User: The target is the magnesium and cobalt transport protein CorA from Myroides marinus, possibly just one domain of it, and the binder is a nanobody.

Target sequence: MAQNEKDRLYWLIEQYLSNKVDAWKFCNEFFTLYNINLDLNKLSVFELSVFDKLDDIVSRYTNVKEDLIKYPNAYYDDKTLKQIVLETKLILEKENSK

Starting nanobody: QVQLVESGGGLVQAGGSLRLSCAASGFTGSIYPVHWYRQAPGKEREWVAAINSIRGSTHYADSVKGRFTISRDNAKNTVYLQMNSLKPEDTAVYYCNVNVFSPYTENYYYWGQGTQVTVSS

Modelled complex:
């Protein structure tokens, strides 16, 4: 069981929401964990559905203002990322407390 | 060194189909996310489609929805753009792009050299 890798996803959410890592670093580390390192078979179906939605935002995050203006359907900004990560935390907390 | 090479472009009649490939080399793992862009002569580069993860979440510009399909072959480290029902306005050089997080605090982009698609009436 890759429990340390899974725990690191939850830890990273907390680091971002407490402003200990910025949006770029959050996305870089989340992408590496979720898409490269973590064995996704260790996640529940619920966790997969929630993290897949977050991954969609992370994968298309950019801090390049020109790209946000030119390609508004391709990329997401810092504000959208923060909103989605907060929603992800709240959804996960609600499910895990059941 | 990381390289992206597009292929599969060509001349096709309106209503026809082409499949573009974006082959990555020099990576030690799978490439994601991958975007397709296109640029017609005298126009700005336009985003076309993206595939963002190993689970295959896909997104499309409104102008190509229902006609284009992005897909991947992880074993070959290759992303495809299947283009059906082609129109003269799809004529462009098509580029694939991989956004990679760099050791510097900005996104880093790998771009291919592009492949020409020409759709005749």
């Amino acid at each position: 069981m890759a429990q340390n890798e899974k725990d690191r996803l939850y830890w990273l959410i907390e680091q971002y929401l407490s402003n200990k890592v910025d949006a770029w670093k959050f996305c870089n580390e989340f992408f590496t964990l979720y898409n490269i390192n973590l064995d996704l078979n260790k996640l529940s179906v619920f966790e997969l559905s929630v993290f897949d939605k977050l991954d969609d935002i992370v994968s298309r995050y950019t801090n390049v203002k020109e790209d946000l203006i030119k390609y508004p359907n391709a990329y997401y900004d810092d504000k959208t990322l923060k909103q989605i990560v907060l929603e992800t935390k709240l959804i996960l907390e609600k499910e895990n407390s059941k | 060194q990381v390289q992206l090479v597009e292929s599969g472009g060509g001349l096709v009649q309106a209503g026809g189909s082409l499949r573009l490939s974006c082959a990555a080399s020099g990576f030690t793992g799978s490439i994601y996310p991958v975007h397709w862009y296109r640029q017609a002569p005298g126009k700005e580069r336009e985003w076309v489609a993206a595939i963002n993860s190993i689970r295959g979440s896909t997104h499309y510009a409104d102008s190509v929805k229902g006609r284009f399909t992005i897909s991947r072959d992880n074993a070959k480290n290759t992303v495809y753009l299947q283009m059906n029902s082609l129109k003269p306005e799809d004529t462009a050089v098509y580029y694939c792009n991989v956004n990679v997080f760099s050791p510097y605090t900005e996104n880093y982009y790998y771009w291919g050299q592009g492949t020409q698609v020409t759709v005749s009436s």

How does the starting design sit?

Reply: All structures and binding effects here are computed, not measured, and numbering runs sequentially along each chain, without an antibody scheme.

The nanobody lies against a largely helical surface. In CDR1, Tyr32 and Pro33 meet target Phe31, Pro33 also reaches target Ser59, and His35 rests on target Arg60. In CDR2, Asn52 and His59 engage target Asp56, while Arg55 forms a salt bridge with target Asp52. In CDR3, Phe101 nestles against target Trp24, Cys27, Asn28 and Phe31.

User: Binder His35 rests on target Arg60. If His35Gln were built, would it beat the starting design?

Reply: Most likely, yes, and it becomes the current lead. Gln35 keeps the Arg60 contact and adds a hydrogen bond to the backbone of target Ser59, which its flexible amide may reach more easily than a ring can. Elsewhere, binder Arg55 trades its salt bridge for a bond to the backbone of target Tyr34.

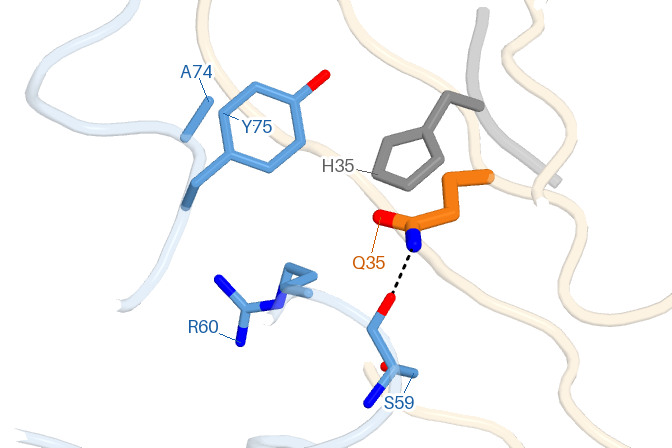
His35Gln near target Ser59 and Arg60, with the old side chain gray, the new one orange and the target's residues blue. Throughout, dashed lines are the polar contacts of just the one model drawn; the description keeps to bonds found in a majority of the models.

User: In the current lead, binder Asn52 touches target Phe31 and hydrogen-bonds to Asp55, while binder Phe101 lies against target Asn28 and Phe31. Is Asn52Tyr with Phe101Tyr likely to gain or lose affinity?

Reply: It is likely to lose a great deal. No reliable binding pose emerges, and this pair alone cannot show which substitution is responsible.

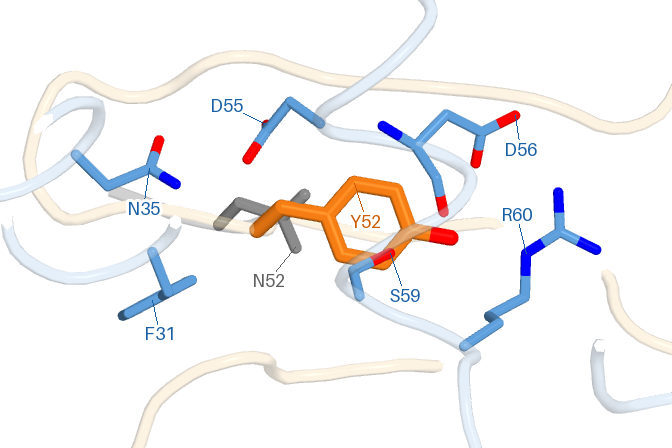
Asn52Tyr, laid onto the earlier design's pose, near target Phe31, Asn35 and Asp55.

User: How does predicted affinity change with Asn52Tyr alone, at that same spot by target Phe31 and Asp55?

Reply: It falls sharply, again without a dependable pose. This substitution is enough to do the damage, probably because a bulky ring cannot fit where the small amide bonds. The effect of Phe101Tyr remains unknown.

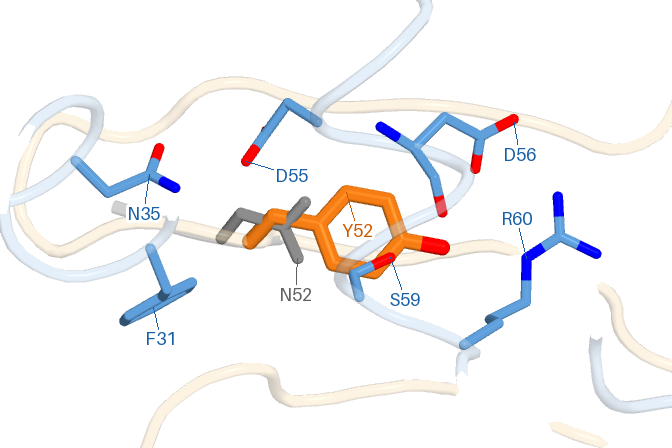
Asn52Tyr, overlaid on the earlier design's pose, among target Phe31, Asp55 and Asp56.

User: Binder Tyr108, in CDR3, has no lasting contact with the target. How would binding shift with Tyr108Phe?

Reply: It would likely weaken. Phe108 makes no lasting contact either, so the interface offers no explanation. The missing hydroxyl may help hold the loop in shape.

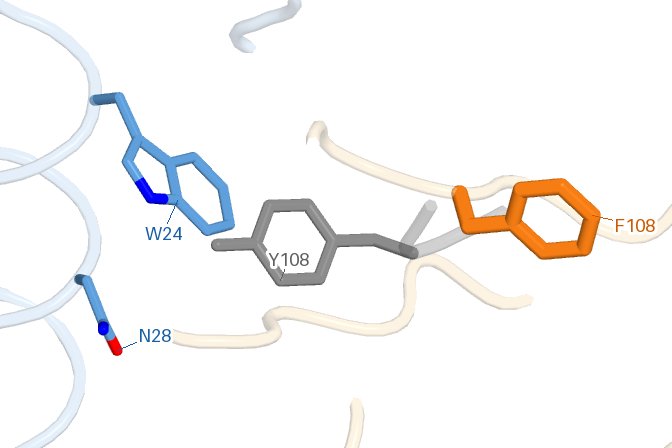
Tyr108Phe, with target Trp24 and Asn28.

User: Binder Ser57 grazes target Asn35, Asp52 and Asp55. Binder Tyr109 bonds to the backbone of target Tyr61 and lies against Thr62 and Tyr75. Ser57Thr with Tyr109Ile: keep, cut or indifferent?

Reply: Keep; predicted binding improves, making this the current lead. Thr57 settles against target Asp52. Ile109 gives up the backbone bond but fits against target Thr62, Asp67 and Tyr75. Binder Arg55 regains its salt bridge, and binder Asn97 bonds to target Tyr75. Branched side chains may fit these spots more snugly, though neither substitution can be credited separately.

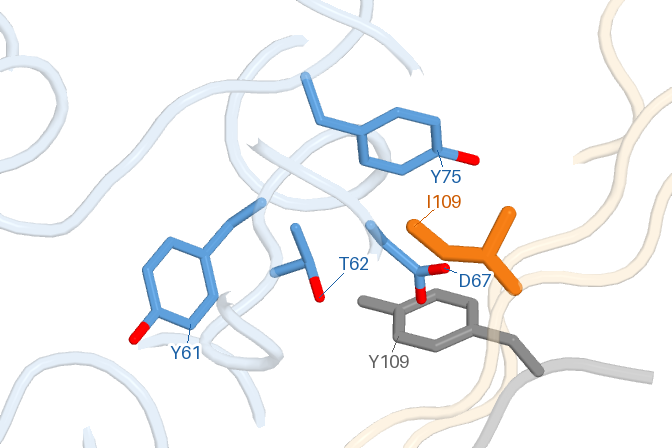
Tyr109Ile, with target Tyr61, Thr62, Asp67 and Tyr75.

User: Binder His59 leans on target Asp56. Is His59Asn a stronger or weaker binder than the current lead?

Reply: It is predicted to be much weaker. Asn59 hardly reaches Asp56, and the hydrogen bonds from binder Gln35 to target Ser59 and binder Asn52 to target Asn35 disappear. The ring may provide support that a smaller amide cannot.

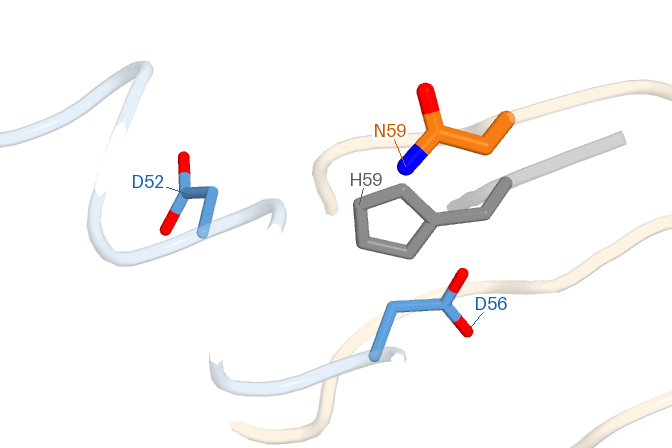
His59Asn, with target Asp52 and Asp56.

User: Binder Thr105 touches target Trp24, and its backbone bonds to target Asn63. Would Thr105Ser beat the current lead?

Reply: Most likely, yes, and it takes over as the current lead. Ser105 keeps both interactions, while target Trp24 gains contact with binder Phe101 and a hydrogen bond to the backbone of binder Glu106. Dropping a methyl group may let CDR3 settle closer around the tryptophan.

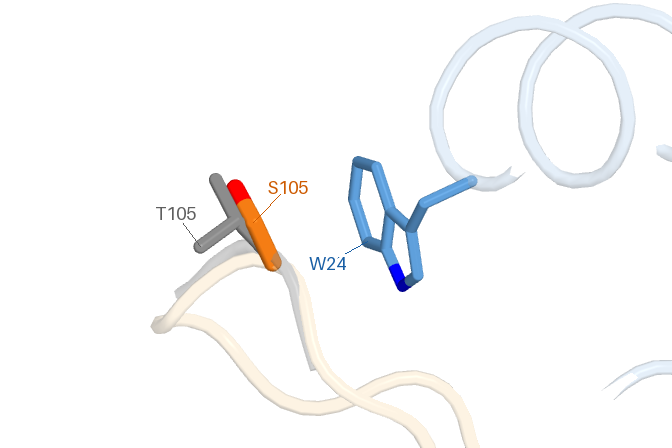
Thr105Ser, with target Trp24.

User: Binder Asn107 bonds to the backbone of target Tyr61 and Asn63 and touches Thr62. Is Asn107Asp likely to gain or lose affinity?

Reply: It is likely to lose heavily, and no trustworthy pose is found. Aspartate has nearly the same shape but cannot donate side-chain hydrogen bonds. Its negative charge probably sits poorly beside backbone carbonyls.

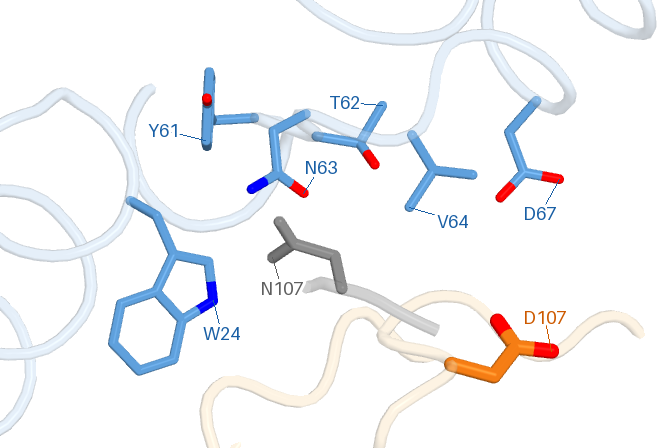
Asn107Asp, laid onto the earlier design's pose, near target Tyr61, Thr62 and Asn63.

User: Binder Asn99 bonds to the backbone of target Ser59 and Tyr61 and touches Tyr75. Binder Glu106 bonds through its backbone to target Trp24. What happens to predicted affinity with Asn99Lys plus Glu106Asp?

Reply: It falls. Lys99 bonds to the backbone of target Val58 and Tyr61 instead, and Asp106 only brushes Trp24. Binder Phe101 and Ser105 also leave Trp24, suggesting that the loop shifts, though either substitution could be the cause.

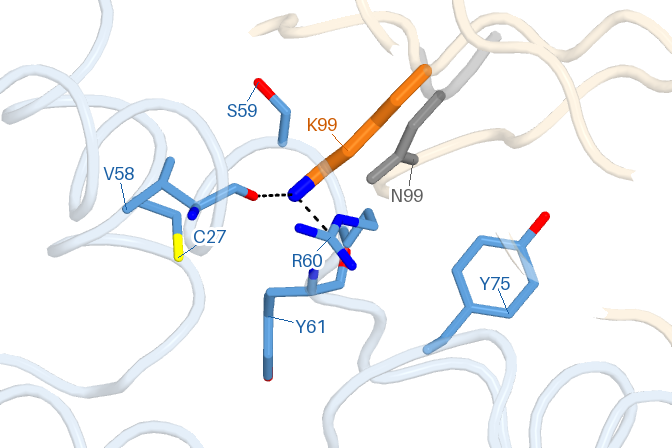
Asn99Lys, with target Val58, Ser59, Tyr61 and Tyr75.

User: How would binding shift with just Asn99Lys, replacing the amide that meets target Ser59, Tyr61 and Tyr75?

Reply: It would likely weaken. Lys99 again bonds to target Val58 and Tyr61, and binder Phe101, Ser105 and Glu106 all lose their hold on target Trp24. The longer side chain seems sufficient to displace CDR3.

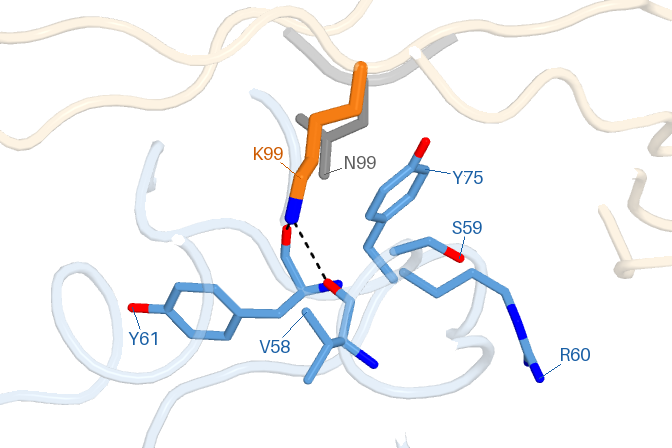
Asn99Lys, with target Val58, Ser59, Arg60, Tyr61 and Tyr75.

User: Binder Ser102 only skims target Trp24. Ser102Asn: keep, cut or indifferent?

Reply: Cut; predicted binding worsens greatly. Asn102 skims Trp24 just as lightly, so contacts do not account for the loss. The loop may need a small residue here.

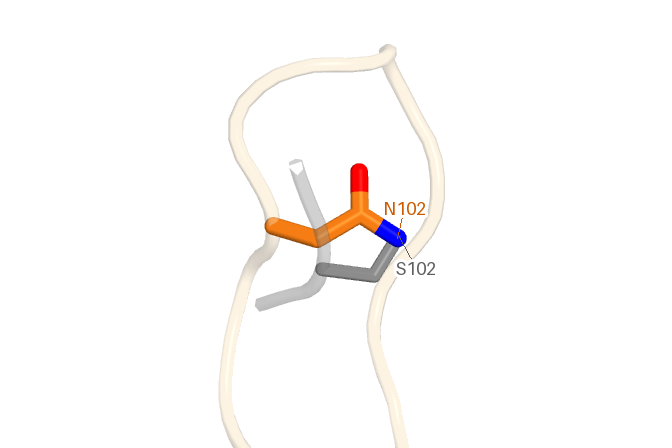
Ser102Asn, with no target residue close enough to be drawn.

User: In the current lead, binder His59 rests on both target Asp52 and Asp56. Is His59Asn stronger or weaker in this setting?

Reply: Far weaker, by prediction. Asn59 forms a hydrogen bond to Asp56 but no longer rests against the two aspartates. A new bond apparently cannot replace the ring's broader contact.

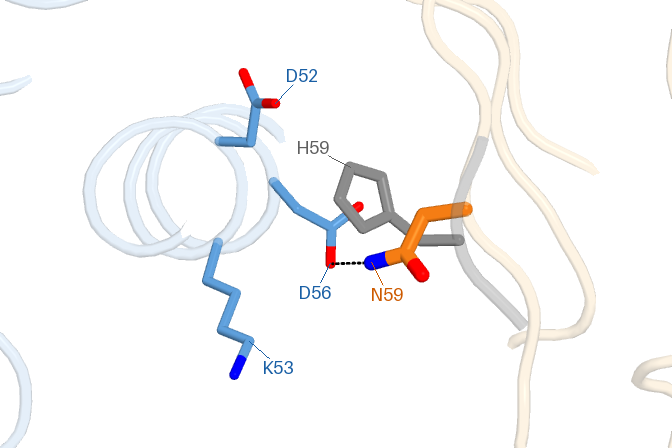
His59Asn, with target Asp52, Lys53 and Asp56.

User: Binder Pro33 sits against target Phe31 and Ser59, and binder Asn107 holds the target's Tyr61 to Asn63 stretch. Would Pro33Ser with Asn107Asp beat the current lead?

Reply: Probably not; it would fall far short. Ser33 keeps only a faint touch on Ser59, and Asp107 abandons that stretch to bond with target Trp24. Since Asn107Asp is so damaging alone, the cost of losing the proline is unclear.

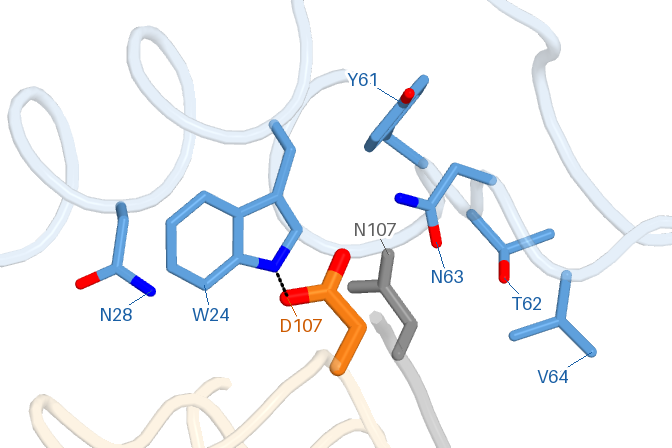
Asn107Asp, with target Trp24, Asn28, Tyr61, Thr62 and Asn63.

User: Binder Ser53, in CDR2, makes no consistent target contact. Is Ser53Gly likely to gain or lose affinity when paired with Asn107Asp at the target's Tyr61 to Asn63 stretch?

Reply: The pair is likely to lose a lot. Gly53 grazes target Phe31 and Asn35, Asp107 again turns to target Trp24, and binder Asn97 and Asn99 no longer lie against target Tyr75. The aspartate could explain the loss by itself.

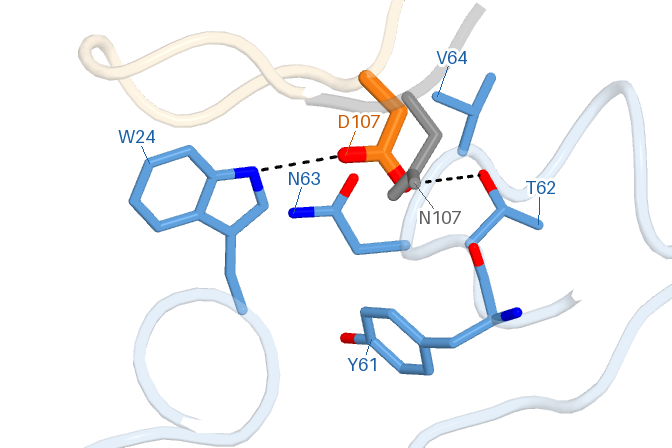
Asn107Asp, with target Trp24, Tyr61, Thr62, Asn63 and Val64.

User: Binder Tyr108 still has no regular partner on the target. How does Tyr108Ser change predicted affinity?

Reply: It drops steeply. Ser108 finds no partner either, but binder Phe101 leaves target Trp24, and binder Asn97 and Asn99 slip off target Tyr75. Given the phenylalanine result, both ring and hydroxyl may support CDR3's shape.

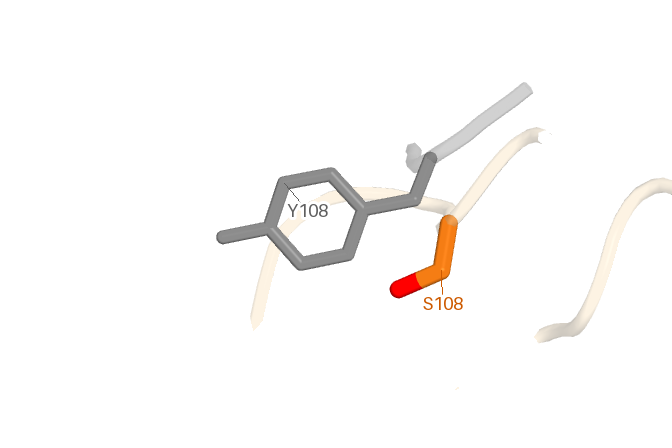
Tyr108Ser, with no target residue near enough to be drawn.

User: How would binding shift with Ser53Gly plus Asn99Lys? Binder Ser53 lacks a steady contact, while binder Asn99 meets target Ser59, Tyr61 and Tyr75.

Reply: It would likely weaken greatly. Lys99 bonds to the backbone of target Val58 and Tyr61 but loses Tyr75, and Gly53 scarcely touches target Asn35. The drop exceeds that of Asn99Lys alone, suggesting that the glycine adds harm.

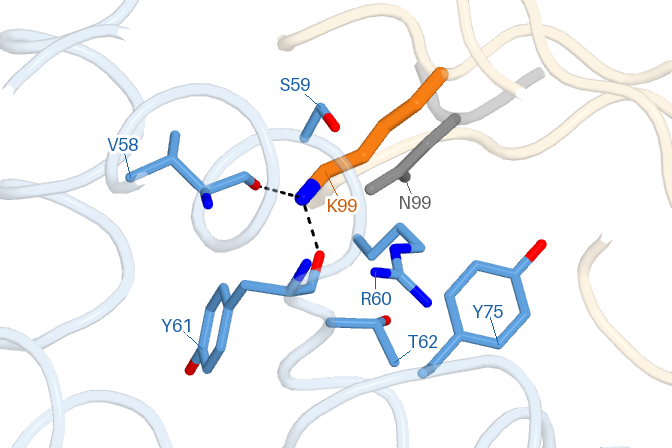
Asn99Lys, with target Val58, Ser59, Tyr61, Thr62 and Tyr75.

User: And Ser53Gly alone, replacing that serine with no steady contact: keep, cut or indifferent?

Reply: Cut; predicted binding is much worse. Gly53 just brushes target Asn35 and Asp55. Binder Asn52 loses its bond to target Asn35, as in both pairs containing this glycine, and binder Arg55 leaves Asn35 too. Added flexibility may loosen CDR2.

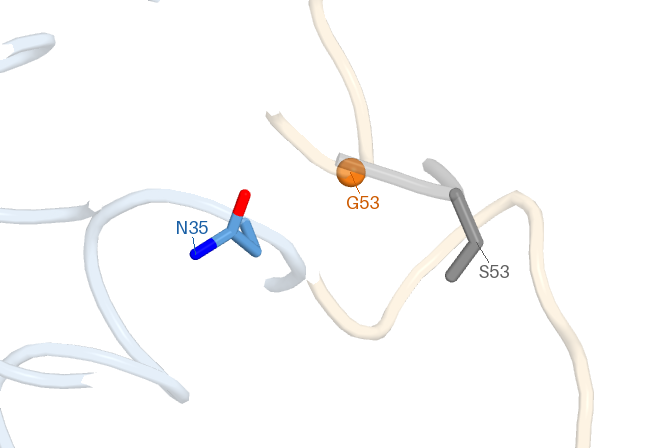
Ser53Gly, with target Asn35.

User: Which design comes out best overall?

Reply: The one carrying His35Gln, Ser57Thr, Thr105Ser and Tyr109Ile. It is predicted to bind far better than the start, with a confidently modelled interface.

Final sequence: QVQLVESGGGLVQAGGSLRLSCAASGFTGSIYPVQWYRQAPGKEREWVAAINSIRGTTHYADSVKGRFTISRDNAKNTVYLQMNSLKPEDTAVYYCNVNVFSPYSENYIYWGQGTQVTVSS

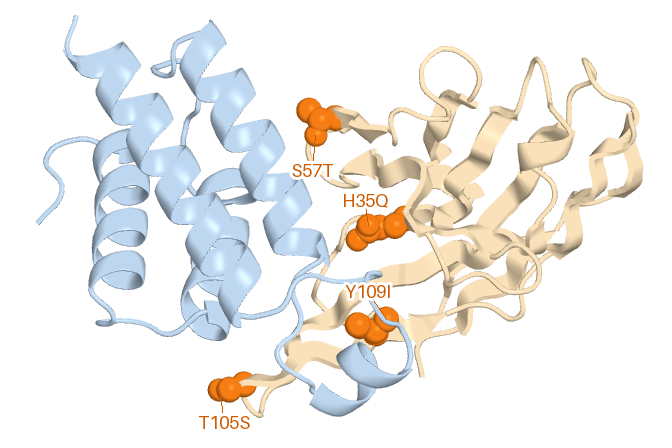
The whole final complex, with the target pale blue, the binder pale orange and side chains that differ from the start as orange spheres.

User: What does this target want from a binder?

Reply: The predictions favor short, neutral amides at binder positions 99 and 107, bonding to the target's backbone from Ser59 to Asn63. They also favor binder Phe101 and a small Ser105 around target Trp24, and Gln35 against target Arg60. Binder Ile109, favored together with Thr57, joins Asn97 and framework Tyr37 around target Tyr75.

In CDR2, they favor a compact Asn52 bonding to target Asn35 and Asp55, and the His59 ring against target Asp52 and Asp56. Binder Arg55 supplies a salt bridge to target Asp52, while Pro33 and Ile54 cover target Phe31.

On the binder, they argue against a bulky ring at 52, asparagine at 59, a long lysine at 99 and an acid at 107. They also favor keeping Ser53, Ser102 and Tyr108, which make little or no target contact but may shape the loops that do.